# A nanobody against a Shewanella GGDEF domain

Our target was a GGDEF domain-containing protein from Shewanella, possibly just one domain of the full protein. The site lay mainly along a helix, with a neighbouring loop on one side.

The target sequence: MTQLYNRRAFFNLGRQIAQQAQQPLAFIMFDIDHFKRINDHWGHAMGDAALIHIAKLTQTKLRSQDILARLGGEEFGLILPNTHLEQAWQVAESIRHGFDTQPLQLDGHSIHCTASFGIASLSLPQVNHPDEAQTLLETLFNNADQAMMQAKRTGRNRVNSAKNCHPI

The starting nanobody, 120 residues long: QVQLQESGGGLVQPGGSLRLSCTASESLSSINIMGWYRQISGKERELVARIFLNPDDTDYSDSVKGRFTITRDNTKNTVYLQMNSLKRGDTAVYYCNAFRSEGRDYEDIWGQGTQVTVSS

The predicted pose of the binder on its target:
Amino acid sequence: MTQLYNRRAFFNLGRQIAQQAQQPLAFIMFDIDHFKRINDHWGHAMGDAALIHIAKLTQTKLRSQDILARLGGEEFGLILPNTHLEQAWQVAESIRHGFDTQPLQLDGHSIHCTASFGIASLSLPQVNHPDEAQTLLETLFNNADQAMMQAKRTGRNRVNSAKNCHPI
Amino acid sequence: QVQLQESGGGLVQPGGSLRLSCTASESLSSINIMGWYRQISGKERELVARIFLNPDDTDYSDSVKGRFTITRDNTKNTVYLQMNSLKRGDTAVYYCNAFRSEGRDYEDIWGQGTQVTVSS
Repeated sequence: MTQLYNRRAFFNLGRQIAQQAQQPLAFIMFDIDHFKRINDHWGHAMGDAALIHIAKLTQTKLRSQDILARLGGEEFGLILPNTHLEQAWQVAESIRHGFDTQPLQLDGHSIHCTASFGIASLSLPQVNHPDEAQTLLETLFNNADQAMMQAKRTGRNRVNSAKNCHPI
Repeated sequence: QVQLQESGGGLVQPGGSLRLSCTASESLSSINIMGWYRQISGKERELVARIFLNPDDTDYSDSVKGRFTITRDNTKNTVYLQMNSLKRGDTAVYYCNAFRSEGRDYEDIWGQGTQVTVSS
């Protein structure tokens, strides 16, 4: 089971993987739906329990080489080495389904938590310089983030991919 | 690695029914997602139906909702696609897929494909 990294480690590990990867690299980004409502109704201690619950459910779906990080607040990121877009879809849908069907059970309460997901994948040629790795990583991050925002706008509790995103 | 064996395709008239079967070489409890995709001639492969296996839930493409039903039998390690009210537009090669994400590598396994033809 992979550990939960912070934002700094996520991007440092992502750059290292991008420099060495010769097969598709996939990113998954997700944001807990209506997390403010959880805090407002149940308090911040329950919100923190929801974050832990979400992280644990996510970890059960990952390989040891996969990277999971909390990027801030209620936002999480995944780096999946050697993973095609279709495989990333399957991973994201498996995680999404786990959230949707396994509510947080704490102190006699059952709290339903869902998330909205964005995925991106690129085939990686040989990367010769750290600047190329950084640019590629930023592209994947921005594409996954845009897809995640589209998932939120179109109804939440769903997975979108950058492949389905159109410029303006 | 999980192996899949498909059966149940064939020729049927519009309005008819078929049942596809997909048997896994391992217990369904070890598999995260199973389902069917189809490839209509000249088009990309598309999702038809999938079943999440722990815990159970189902997902259908809009074009088949209300007509197709995906189910499972754990004792036979088999997933079924019941296809009712078939239309000419359902003519395609149907592929069973199994996905497992636990372990060192993702397993994304496809069957050989089963022809379904809806014709008068």

Every structure and outcome you will meet here was computed, and no affinity was measured. Residues are numbered sequentially along each chain, without an antibody numbering scheme.

In the starting model, the binder's CDR2 lay against the target's Glu93, His97 and Thr101. CDR3 covered the target's Gln90 and Val91 and reached the loop from Lys61 to Asp66. Each mutant was made from the best design so far and compared with it, so let's call that design the reference.

## Along the helix

We began with Asp108Glu in the binder's CDR3, where the aspartate only grazed the target's Gln87. The model suggested that this left affinity lower than before, and it could not place the mutant reliably. A longer side chain might have carried its negative charge toward the target's Glu86, though that is a guess.

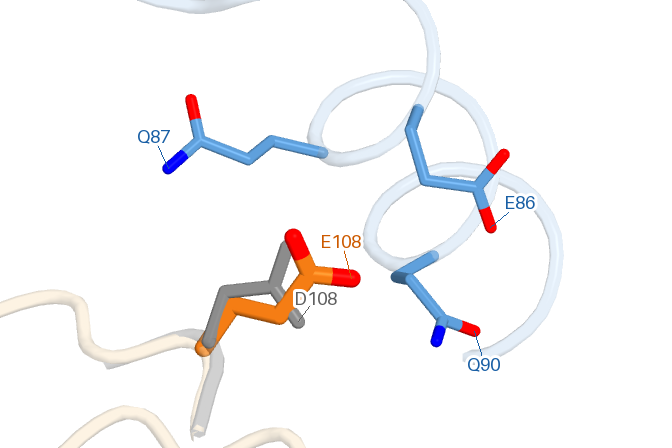
Asp108Glu laid onto the reference pose near Glu86, Gln87 and Gln90, with the old side chain gray, the new one orange and target residues blue. These views use one predicted model apiece and draw its polar contacts as dashes; the description keeps to bonds found in a majority of the models.

Next came Arg50Ser in CDR2. The binder's arginine made light contact with the target's Gln90 and Glu93. We scored the mutant, and the predicted verdict was detrimental. No dependable pose emerged. Perhaps the positive charge complemented Glu93 even without close contact, which a short, neutral serine could not do.

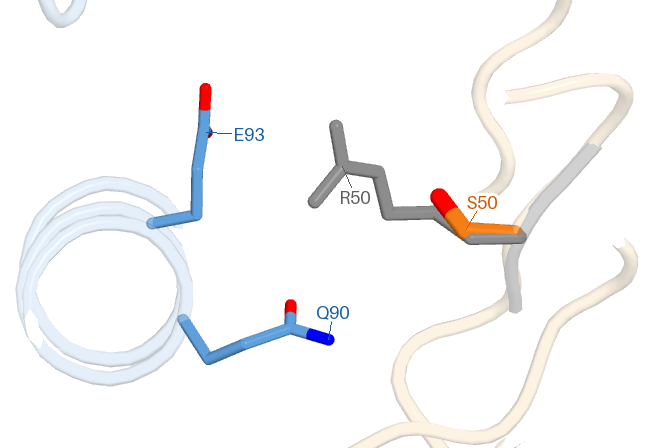
Arg50Ser laid onto the reference pose beside the target's Gln90 and Glu93.

Asp57Glu lengthened a CDR2 side chain that rested against the target's His97. Our model estimated that binding was about unchanged, so we kept the starting design. The nanobody sat differently, however, with the glutamate brushing the target's His84 and Gln87. That makes it hard to learn anything about the original contact.

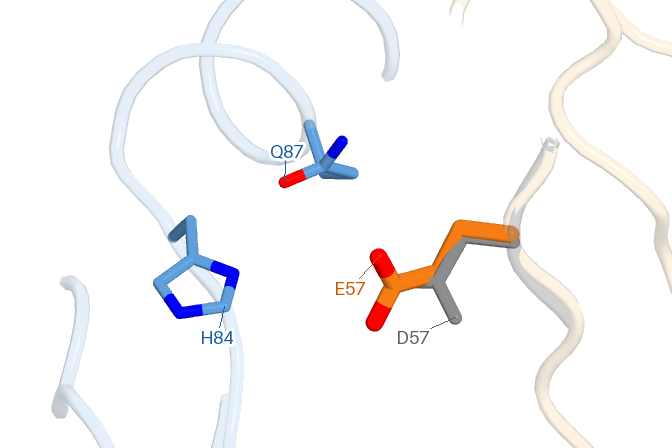
Asp57Glu near the target's His84 and Gln87, with the old binder laid onto the new pose.

## CDR3 and the target loop

Gly103Arg put a long side chain on a binder residue that just skimmed the target's Arg63 and Ser64. The model suggested higher affinity than before, and this mutant became the reference. The new contact was a hydrogen bond between the backbones of the binder's Arg103 and the target's Ser64. Glycine is very flexible, so replacing it may have steadied CDR3. Nothing showed that the positive charge itself helped.

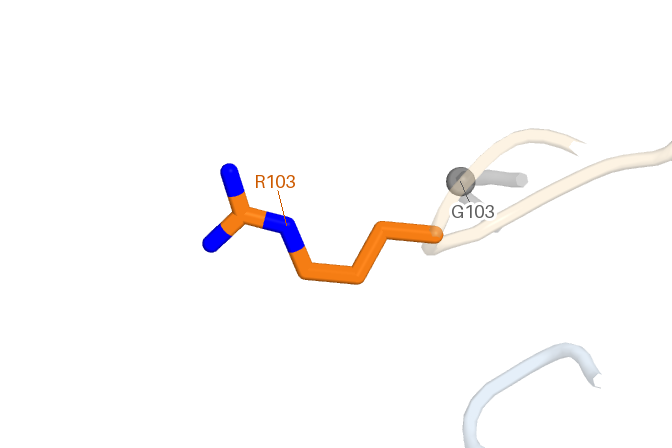
Gly103Arg, with no target residue close enough to be drawn.

Tyr106Phe removed a single hydroxyl group. The binder's tyrosine lay against the target's Arg63 and Val91 and hydrogen-bonded to Asp66. The predicted verdict was strongly detrimental, and the model found no convincing placement. Since phenylalanine keeps the ring, the likely cause was the lost hydroxyl and its bond to Asp66.

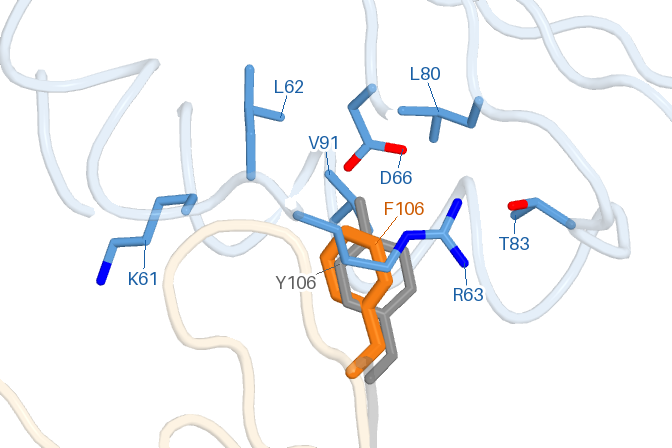
Tyr106Phe laid onto the reference pose among target residues including Arg63, Asp66 and Val91.

## The face from Gln90 to Thr101

Phe99Gly removed the CDR3 ring that covered the target's Gln90 and Val91. Our model estimated that this greatly diminished binding, and it settled on no trustworthy pose. Glycine presumably left that patch bare, and may also have loosened the loop.

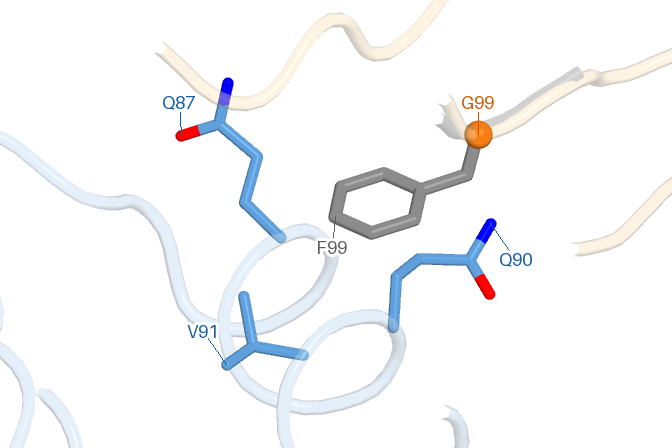
Phe99Gly laid onto the reference pose by the target's Gln87, Gln90 and Val91.

Over in CDR2, we tried Pro55Ala. The binder's proline nestled against the target's His97 and Thr101, and its backbone hydrogen-bonded to His97. The model suggested lower affinity than before. Alanine kept only a faint touch on His97, and the binder's Phe52 came away from the target's Glu93. The proline ring probably provided both a close fit and a loop shape that positioned its neighbours.

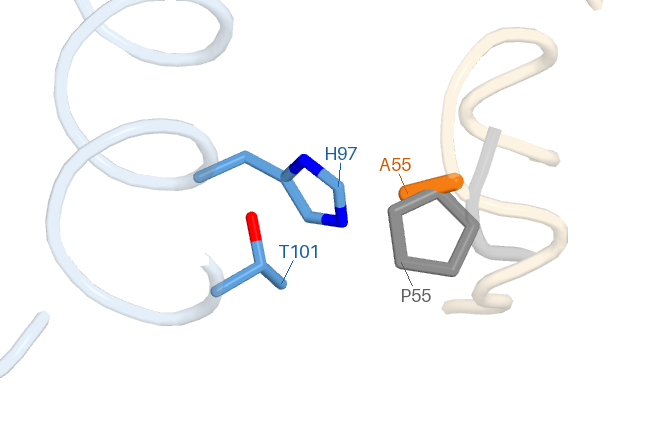
Pro55Ala beside the target's His97 and Thr101.

Phe99Asn replaced the binder's ring over the target's Gln90 and Val91 with a small amide. On scoring, the predicted verdict was strongly detrimental. The pose was again uncertain. Asparagine could in principle hydrogen-bond to a glutamine, but it offers little nonpolar surface to a valine.

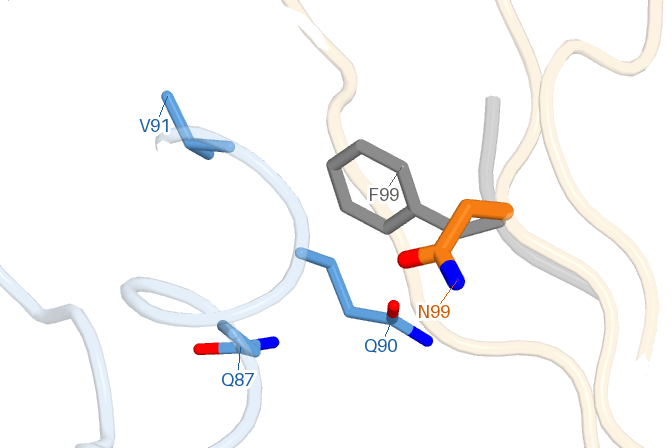
Phe99Asn laid onto the reference pose by the target's Gln87, Gln90 and Val91.

What about a hydrophobic replacement for that same ring? Our model estimated that Phe99Met also sharply diminished binding, with no reliable placement. Taken together, the three substitutions suggest that being greasy was not enough, and that this patch suited a broad, rigid ring.

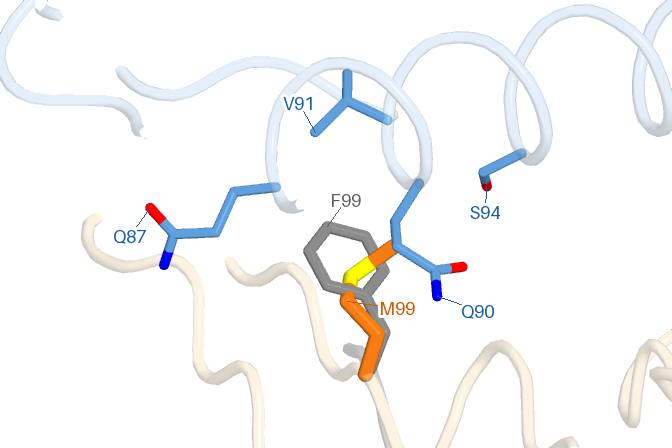
Phe99Met with the target's Gln87, Gln90, Val91 and Ser94.

Ile33Lys changed a CDR1 residue that leaned on the target's Ser94. The model suggested far lower affinity than before and gave no credible pose. You might have expected lysine to pair with the target's nearby Glu93. More likely, it put a charge where a compact nonpolar group had fitted, and burying a charge is costly.

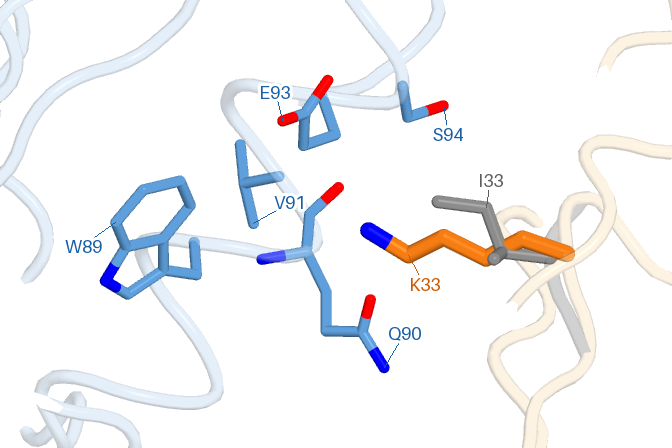
Ile33Lys laid onto the reference pose near target residues including Gln90, Glu93 and Ser94.

## Around Glu86 and Gln87

Asp108Ile took us back to the binder's aspartate, which in this reference rested on the target's Gln87. The predicted verdict was beneficial, and the mutant, now carrying Arg103 and Ile108, became the reference. Isoleucine lay against both Glu86 and Gln87 of the target, and the binder's Tyr106 gained a backbone hydrogen bond to Gln87. Recall that glutamate had fared worse here. A plausible reading is that an acid was unwelcome beside Glu86, whereas isoleucine could cover the carbon stems of these polar side chains.

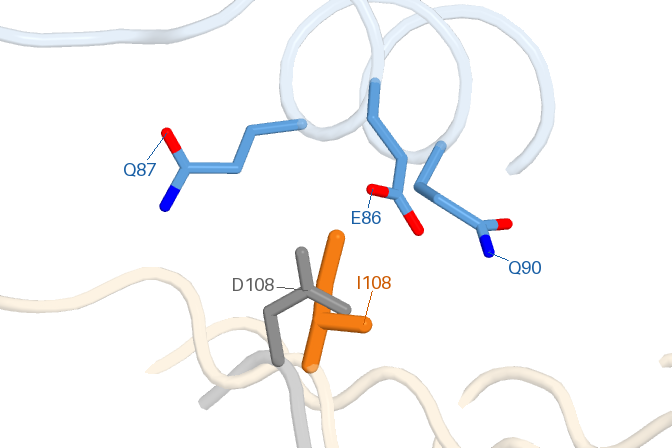
Asp108Ile beside the target's Glu86, Gln87 and Gln90.

## At His97 and Asp66

Pro55Leu put a larger side chain in place of the binder's proline against the target's His97 and Thr101. Our model estimated that this greatly diminished binding. Leucine met the target's His97 and Gln102, but the backbone hydrogen bond was gone, as was the contact of the binder's Phe52 with the target's Glu93. New hydrogen bonds, from the binder's Asp57 to His97 and from its Trp110 to Glu86, did not compensate. With both a smaller and a larger residue faring worse, proline's shape seemed to be what mattered.

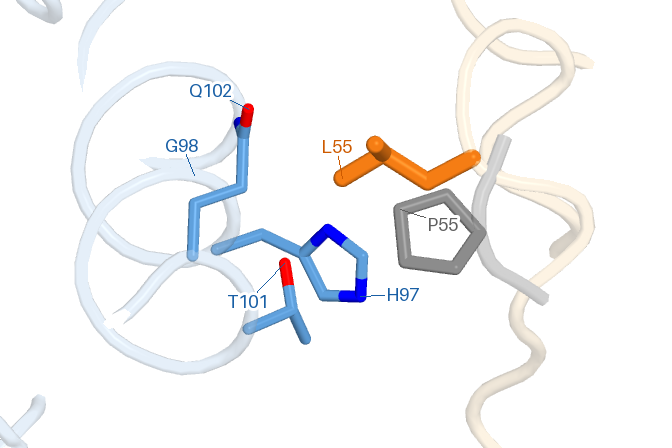
Pro55Leu with the target's His97, Gly98, Thr101 and Gln102.

We then tried Tyr106Phe in this newer reference. Here the binder's tyrosine hydrogen-bonded to the target's Asp66 and the backbone of Lys61, lay against Arg63 and Val91, and bonded to Gln87 through its own backbone. The model suggested that the mutation left affinity far lower, and no reliable pose was found. Evidently the added Ile108 could not make up for the missing hydroxyl.

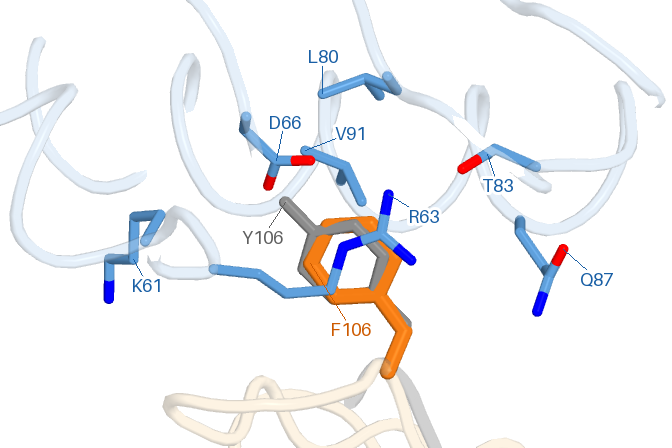
Tyr106Phe among target residues including Lys61, Arg63, Asp66 and Val91.

Asp57Thr changed the binder's aspartate that lay against the target's His97, close to the like charge of the target's Asp100. We scored it, and the predicted verdict was beneficial, so Thr57 joined Arg103 and Ile108 in the reference. Threonine kept the contact with His97 and added a hydrogen bond to it. Across the interface, the binder's Tyr106 gained contact with the target's Asp66 and a hydrogen bond to the backbone of Arg63. A neutral hydroxyl probably relieved repulsion while suiting the histidine. Glutamate, which kept the charge, had brought no gain.

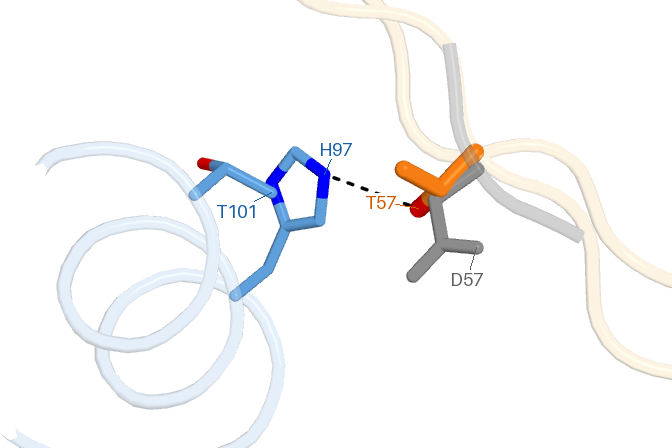
Asp57Thr beside the target's His97 and Thr101.

With Thr57 in place, we revisited Pro55Leu, where the binder's proline still held its backbone bond to the target's His97 and its contact with Thr101. Our model estimated a steep fall in binding. Leucine only brushed the target's Lys61, His97, Gly98, Thr101 and Gln102. The binder's Asp59 formed a salt bridge with the target's Arg96 but also approached the like-charged Glu93. Meanwhile, the binder's Phe52, Phe99 and Ser101 lost their holds on Glu93, Val91 and Lys61, respectively. The disturbance seemed to spread well beyond CDR2.

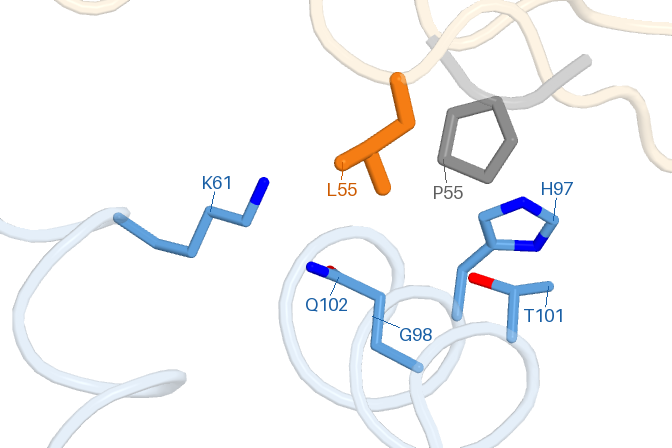
Pro55Leu with the target's Lys61, His97, Gly98, Thr101 and Gln102.

## The whole interface

The best design combined Gly103Arg, Asp108Ile and Asp57Thr. It was predicted to bind far better than the start, although the modelled interface was only moderately confident.

Its sequence: QVQLQESGGGLVQPGGSLRLSCTASESLSSINIMGWYRQISGKERELVARIFLNPDTTDYSDSVKGRFTITRDNTKNTVYLQMNSLKRGDTAVYYCNAFRSERRDYEIIWGQGTQVTVSS

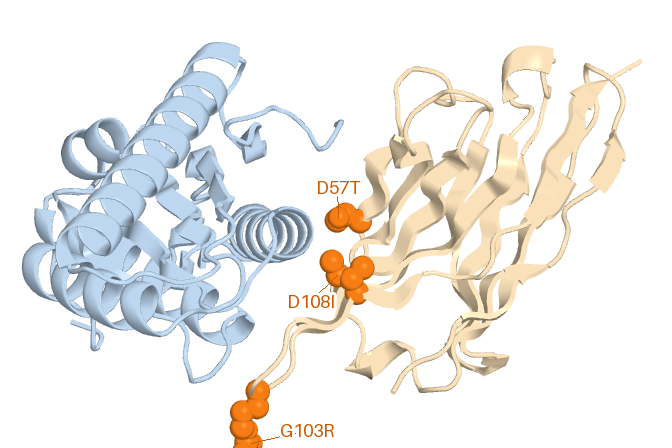
The final complex, with the target pale blue, the binder pale orange and the side chains changed by Asp57Thr, Gly103Arg and Asp108Ile as orange spheres.

So what does this target want from a binder? In CDR3, the predictions favor a phenylalanine at binder position 99 over the target's Gln90 and Val91, and a tyrosine at 106 with its hydroxyl available to Asp66. They also prefer arginine to glycine at 103, apparently for a backbone bond to the target's Ser64.

Along the helix, they favor the binder's Pro55 against His97 and Thr101, a compact nonpolar residue at 33 by Ser94, and Arg50, which formed a salt bridge with the target's Glu93 in the final model. Near the target's acids they favor neutral side chains: isoleucine at binder position 108 beside Glu86, and threonine at 57 near Asp100, bonding to His97. They argue against acids at those two positions, lysine at 33, and giving up the proline, the phenylalanine ring or the tyrosine hydroxyl.